One alanine on a surface loop of a Chloroflexota bacterium nucleotidyltransferase sits where both chains of an antibody Fv meet it. That enzyme is our target, and the Fv is our binder. Every structure and binding effect here is computed, not measured.

Target sequence: MTELLSPARPIRVQLDPDGVPTQLESAAGWQPVTRVLNRWRIDCDWWRRPVSREYWRLLIDDELAIECYCNRANAEWFVERVYD

Starting Fv: VH: QVQLQQSGPRLVRPSQTLSLTCAISGDSISTSFSVWSWIRQSPSRGLEWLGRTFYSSKWTNEYAVSVKSRITVNPDTSRNQFTLQLNSVTPEDTALYYCARESGILTYGAFDYWGQGTLVTVSS VL: QSALTQPASVSGSPGQSITISCTGTSSDIGYYDYVTWYQQHPDKAPKVLLYYVSYRASGVSSRFSGSKSGNTASLTISGLQAEDQADYHCSSLASGNTWVFGGGTKLTVL

Folding the sequences together gives this model.
Amino acid sequence: MTELLSPARPIRVQLDPDGVPTQLESAAGWQPVTRVLNRWRIDCDWWRRPVSREYWRLLIDDELAIECYCNRANAEWFVERVYD
Amino acid sequence: QVQLQQSGPRLVRPSQTLSLTCAISGDSISTSFSVWSWIRQSPSRGLEWLGRTFYSSKWTNEYAVSVKSRITVNPDTSRNQFTLQLNSVTPEDTALYYCARESGILTYGAFDYWGQGTLVTVSS
Amino acid sequence: QSALTQPASVSGSPGQSITISCTGTSSDIGYYDYVTWYQQHPDKAPKVLLYYVSYRASGVSSRFSGSKSGNTASLTISGLQAEDQADYHCSSLASGNTWVFGGGTKLTVL
Repeated sequence: MTELLSPARPIRVQLDPDGVPTQLESAAGWQPVTRVLNRWRIDCDWWRRPVSREYWRLLIDDELAIECYCNRANAEWFVERVYD
Repeated sequence: QVQLQQSGPRLVRPSQTLSLTCAISGDSISTSFSVWSWIRQSPSRGLEWLGRTFYSSKWTNEYAVSVKSRITVNPDTSRNQFTLQLNSVTPEDTALYYCARESGILTYGAFDYWGQGTLVTVSS
Repeated sequence: QSALTQPASVSGSPGQSITISCTGTSSDIGYYDYVTWYQQHPDKAPKVLLYYVSYRASGVSSRFSGSKSGNTASLTISGLQAEDQADYHCSSLASGNTWVFGGGTKLTVL
């Protein structure tokens, strides 16, 4: 089951020294990122308010795939999609 | 849609074990990161989370400190249900017991489906 | 002896706004943003109103809003209506990955 979150939900993230997510905040506490499945960047600046996001598709605890992004302007993280 | 149906005795004597069952329909108990909890409610304590079970690569259980020495929550995947066992009950365990699901564990943080509730009285 | 402190009761007249507080510690309200508010009418199970501090559950009126500052979360109900008369509960995920609840608040609409 796939769920798109609208609006995307803020989330806290722990990073390694290279800036790769290692744990994500959840209602069951901190959950390990066990695999980075994909990573891509979206920059959109044809508006007066440019958008710069780094997207990550992550495998959580070997079971749950999600898509989240980091807003590069302020380093805030959001969950946008959950795969089951 | 998800439904939780509770069953079990409504009267339990002190020192005995309280046992309740929660049957799940419209979802699977082993859905990753769906969390299955027991919560009770009494006039003196309000709502009190007791413990949970969920599957994430393996079965995980977590229990409230107040009952940890006496509680077991067991999944039963073949019957798509989970149970509460609370040992050595006293009259202070008299409460309305609910089972509940927390869906979207990374996204919601809420008990979004509740059973109908079972009022359990502990009395001699 | 609930882990989170709520007022036992609050009252208001139709059309008024009321706020219910939920105070914990840095180990619960102050640790995560998994703060949830429930409405409970007599003889019914609790129903989610707000989750993650301020997000409204599906079908919940915009008259319900939530916020958090430090170790205190707040539920605000504007434009109070008779149907809002109910018990209100807050919950928080604590640092030990356990849920804690407030003691509940009885809202009376006068």

Binder residues carry HC (heavy chain) or LC (light chain), and unprefixed residues, like that alanine, Ala27, are the target's. Numbering runs sequentially along each chain. Each variant is built on and compared with the best design so far, the parent sequence.

## HC p.Phe54Asn

HC Phe54, in CDR-H2, only grazes Ala28. Does the Fv bind better with HC p.Phe54Asn? No, predicted binding is worse. No reliable pose emerges, and so faint a contact hardly explains the loss.

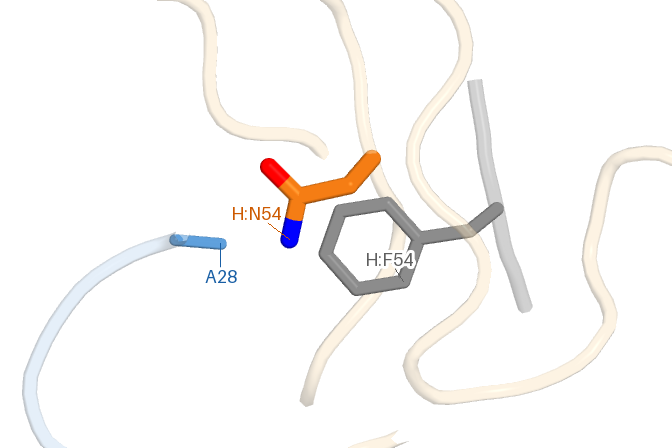
HC p.Phe54Asn beside Ala28, with the old side chain gray, the new one orange and the target's residues blue. In every panel, a dashed line is a polar contact in that particular model; some don't hold up in repeat predictions, and the text doesn't count them.

## HC p.Thr107Tyr, LC p.Leu93Thr, LC p.Asn97Trp

HC Thr107, in CDR-H3, rests against Leu5, Arg9 and Val79, while CDR-L3's LC Leu93 and LC Asn97 meet Ala27 and Ala28, respectively. Is it true that these mutations impair recognition? It is, by prediction, and the pose becomes uncertain. Two new aromatics may crowd the interface, though no mutation can be singled out.

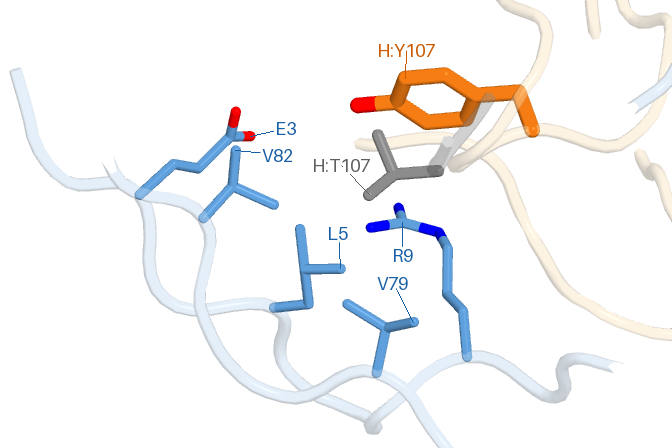
HC p.Thr107Tyr among Glu3, Leu5, Arg9, Val79 and Val82.

## LC p.Leu93Tyr

Here only LC Leu93, which leans on Ala27, changes. Does the tyrosine variant bind less or more avidly? Less avidly, the model predicts. Its placement is unclear, but the ring may be too bulky beside the alanine loop.

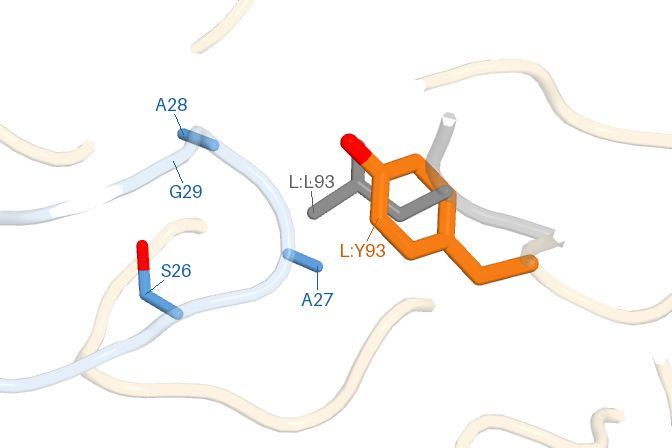
LC p.Leu93Tyr beside Ser26, Ala27, Ala28 and Gly29.

## HC p.Ser32Asn, LC p.Asp33Lys, LC p.Trp99Met

HC Ser32 (CDR-H1) hydrogen-bonds to Glu63, LC Asp33 (CDR-L1) forms a salt bridge with Arg12, and LC Trp99 (CDR-L3) brushes Ala27. Do these mutations improve binding? No, computed binding worsens, with no dependable pose. Lysine facing Arg12 suggests charge repulsion, but that mutation is not tested alone.

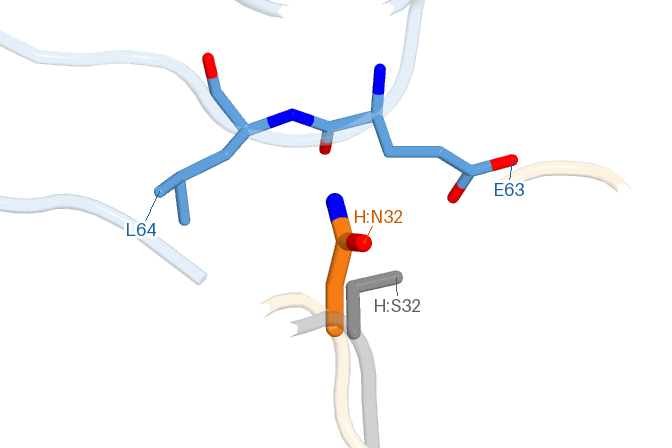
HC p.Ser32Asn near Glu63 and Leu64, overlaid on the earlier pose.

## HC p.Gly104Lys

HC Gly104, in CDR-H3, makes no lasting target contact. Would lysine impair recognition? On the contrary, predicted recognition improves greatly, and this variant becomes the parent sequence.

The lysine lies against Ala28 and Gln31 and hydrogen-bonds to the latter, plausibly supplying reach that glycine lacks. The pose shifts: HC Thr31 and the HC Ser32 backbone gain hydrogen bonds to Glu63, while HC Leu106 leaves Ser26 and HC Thr107 leaves Arg9.

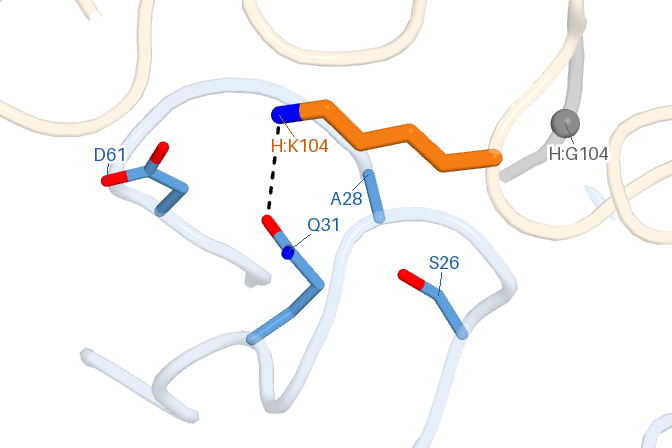
HC p.Gly104Lys with Ser26, Ala28, Gln31 and Asp61, the old binder overlaid on the new pose.

## HC p.Tyr108Asn

HC Tyr108, in CDR-H3, now lies against Arg9 and hydrogen-bonds to the Pro10 backbone. Is binding less or more avid with asparagine? Less avid, as modelled. Asparagine turns to Ser26 and the Ala27 backbone, and LC Tyr51 loses its hydrogen bond to Arg9. A new bond from the HC Ile105 backbone to Arg9 apparently cannot make up for the ring.

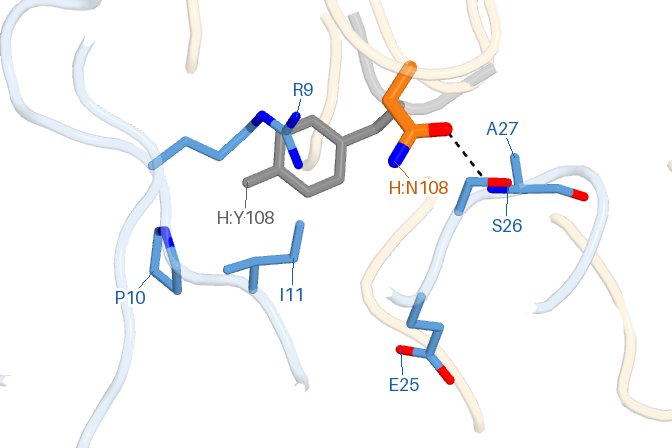
HC p.Tyr108Asn with Arg9, Pro10, Ser26 and Ala27.

## HC p.Phe33Ser

HC Phe33, in CDR-H1, sits against Leu64. Does the Fv bind better with serine? Yes, predicted binding improves, and the mutation is kept. Serine still touches Leu64, while hydrogen bonds from HC Thr31 to Glu63 and HC Ser57 to Asp61 disappear. These contacts do not explain the gain.

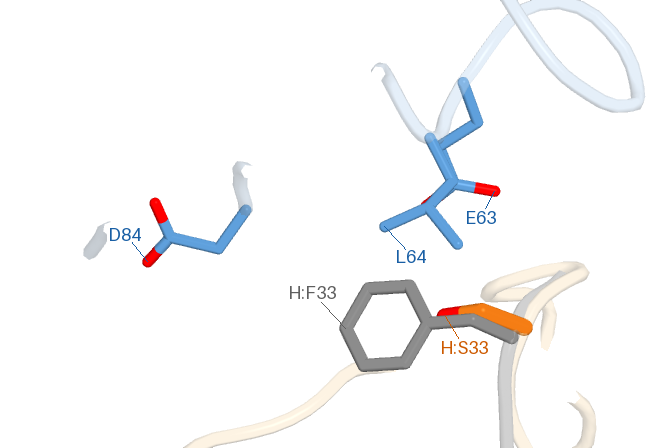
HC p.Phe33Ser near Glu63, Leu64 and Asp84.

## HC p.Arg52Phe

HC Arg52, in CDR-H2, hydrogen-bonds to the Ala27 backbone and touches Ala28. Is it true that phenylalanine impairs recognition? Yes, and the predicted loss is large. The ring finds no stable contact, and HC Ser33 parts from Leu64. A likely reason is that phenylalanine's side chain cannot donate a hydrogen bond to the loop.

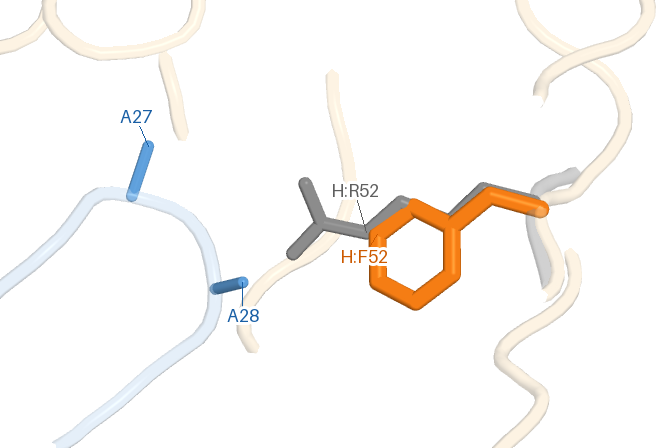
HC p.Arg52Phe beside Ala27 and Ala28.

## HC p.Ser57Lys, HC p.Thr107Pro, LC p.Tyr32Asn

HC Ser57 (CDR-H2) skims Asp61, LC Tyr32 (CDR-L1) skims Glu25, and HC Thr107 now has no regular partner. Does this variant bind less or more avidly? Far less avidly, by prediction, and without a settled pose. Proline might distort CDR-H3, but the three effects cannot be separated.

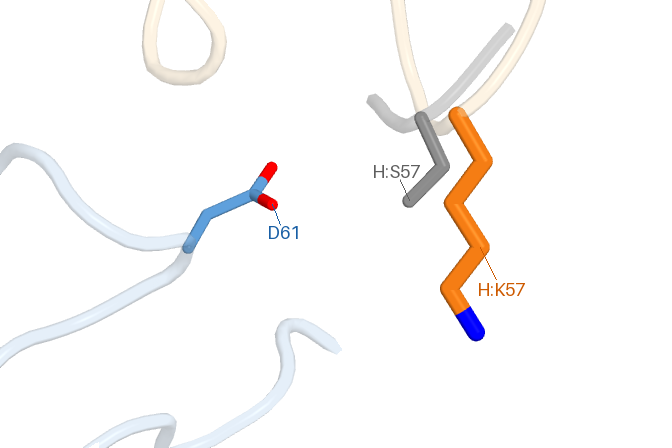
HC p.Ser57Lys near Asp61, overlaid on the earlier pose.

## HC p.Ser32Phe, HC p.Val35Leu, HC p.Ser103Asn

In CDR-H1, HC Ser32 touches Asp61 and hydrogen-bonds to Glu63, and HC Val35 just reaches Ala28. HC Ser103, in CDR-H3, has no consistent contact. Does the Fv bind better with all three mutations? Yes, modelled binding improves, and all three join the parent sequence.

Phenylalanine spreads over Ile60, Asp61, Glu63 and Leu64, leucine settles against Ala28, and asparagine grazes Ala27. HC Tyr55 meets Glu63, the HC Ser57 backbone bonds to Asp61, and HC Ser56 replaces HC Lys104 as Gln31's hydrogen-bond partner. Fuller nonpolar packing probably helps, though the credit belongs to the set.

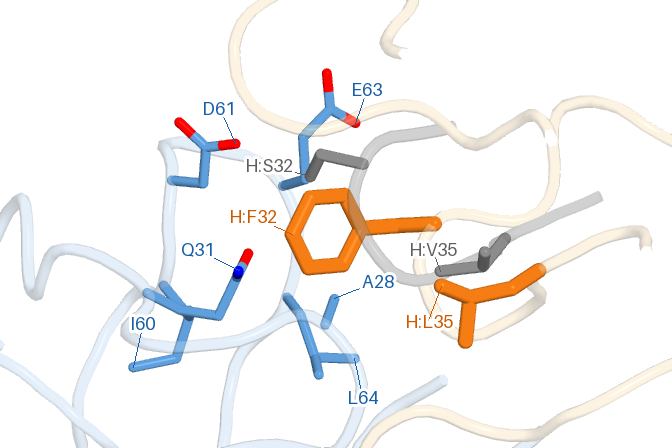
HC p.Ser32Phe and HC p.Val35Leu with Ala28, Gln31, Ile60, Asp61, Glu63 and Leu64.

## HC p.Lys104Glu

HC Lys104 now touches Ala28 and shares a backbone-to-backbone hydrogen bond with Ala27. Would glutamate impair recognition? Yes, severely, according to the prediction, which offers no trustworthy pose. A negative charge may be unwelcome near acidic Asp61.

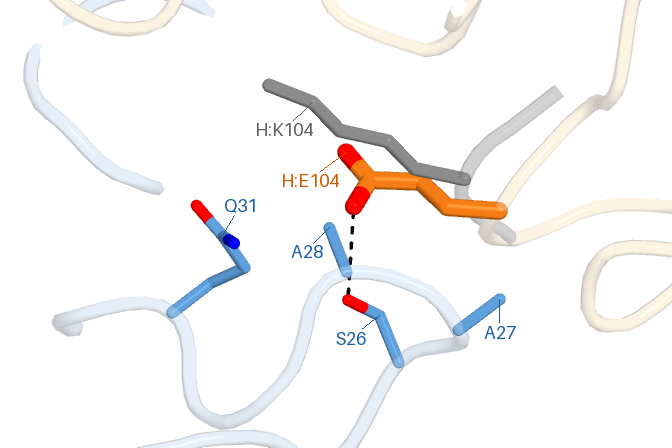
HC p.Lys104Glu with Ser26, Ala27, Ala28 and Gln31.

## HC p.Ser33Asn

In the parent sequence, HC Ser33 now hydrogen-bonds to Asp84. Is binding less or more avid with asparagine? Less avid, as computed. Asparagine merely brushes Leu64, Val82 and Asp84, and HC Tyr55 leaves Glu63. Since serine also outdoes phenylalanine, this spot seems to suit a small side chain.

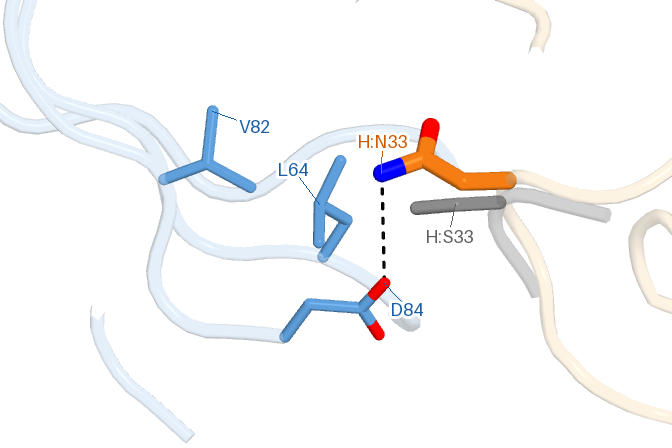
HC p.Ser33Asn near Leu64, Val82 and Asp84.

## HC p.Lys104Gly

This mutation returns HC Lys104, the partner of Ala27 and Ala28, to its starting identity. Does the Fv bind better? No, predicted binding is far worse. Glycine holds no contact, HC Ile105 takes over both alanines, and HC Leu35 loses Ala28 as HC Leu106 loses Leu5. Lysine may help hold CDR-H3 in register.

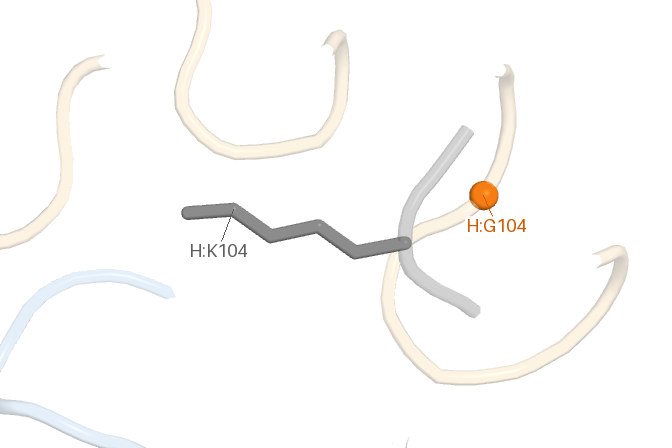
HC p.Lys104Gly, the old binder overlaid on the new pose, with no target residue close enough to draw.

## HC p.Lys104His

Is it true that replacing HC Lys104 with histidine, again beside Ala27 and Ala28, impairs recognition? It is: predicted recognition falls. Yet histidine keeps the backbone bond, hydrogen-bonds to Ser26 and nestles against both alanines and Gln31, although HC Tyr55 loses Glu63. Lysine's flexibility or positive charge may matter more than added contacts.

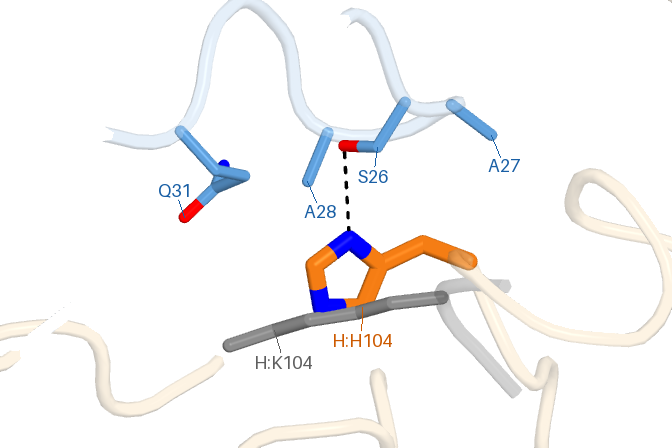
HC p.Lys104His with Ser26, Ala27, Ala28 and Gln31.

## HC p.Ser56Asn, HC p.Ile105Gln, LC p.Tyr32Phe

HC Ser56 (CDR-H2) hydrogen-bonds to Gln31, HC Ile105 (CDR-H3) presses on Val79, and LC Tyr32 lies against Glu25. Does this variant bind less or more avidly? Far less avidly, the model predicts, leaving the pose unresolved. Polar glutamine may suit Val79 poorly, but either companion mutation could contribute.

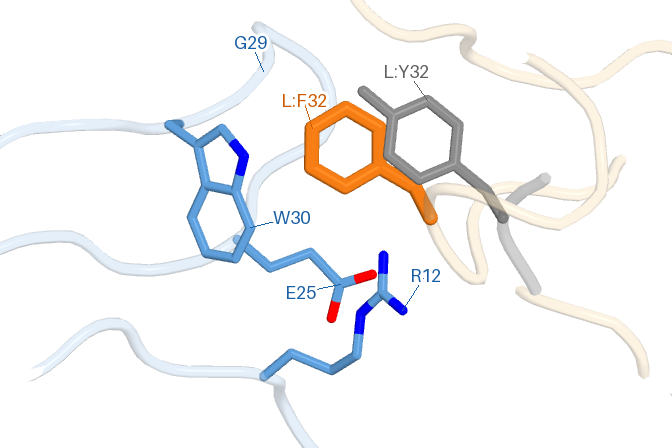
LC p.Tyr32Phe with Arg12, Glu25, Gly29 and Trp30.

## What this target wants

The best design carries HC p.Ser32Phe, HC p.Phe33Ser, HC p.Val35Leu, HC p.Ser103Asn and HC p.Gly104Lys. It is predicted to bind far better than the starting Fv, with a confidently modelled interface.

Final Fv: VH: QVQLQQSGPRLVRPSQTLSLTCAISGDSISTFSSLWSWIRQSPSRGLEWLGRTFYSSKWTNEYAVSVKSRITVNPDTSRNQFTLQLNSVTPEDTALYYCARENKILTYGAFDYWGQGTLVTVSS VL: QSALTQPASVSGSPGQSITISCTGTSSDIGYYDYVTWYQQHPDKAPKVLLYYVSYRASGVSSRFSGSKSGNTASLTISGLQAEDQADYHCSSLASGNTWVFGGGTKLTVL

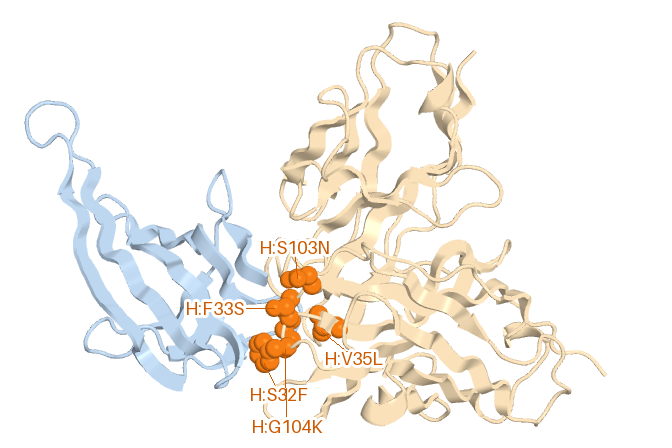
The whole final complex, target pale blue and binder pale orange, with side chains that differ from the start as orange spheres.

The predictions favor a grip on the Ala27–Ala28 loop, with long, positive side chains at HC 52 and HC 104 and leucine at LC 93. They also prefer aromatic rings at HC 54 and HC 108, and a small serine at HC 33, near Asp84. HC Phe32 over the Ile60–Leu64 patch, HC Leu35 and HC Asn103 are favored as a group.

Around these, the model keeps nonpolar HC Ile105 on Val79, HC Leu106 on Leu5 and Val82, acidic LC Asp33 opposite Arg12, and LC tyrosines along Arg9, Pro10 and Glu25, though none is tested alone.

The predictions argue against glycine, glutamate or histidine at HC 104, extra bulk at HC 33 or LC 93, and trading the hydrogen bond of HC Arg52 for a nonpolar ring.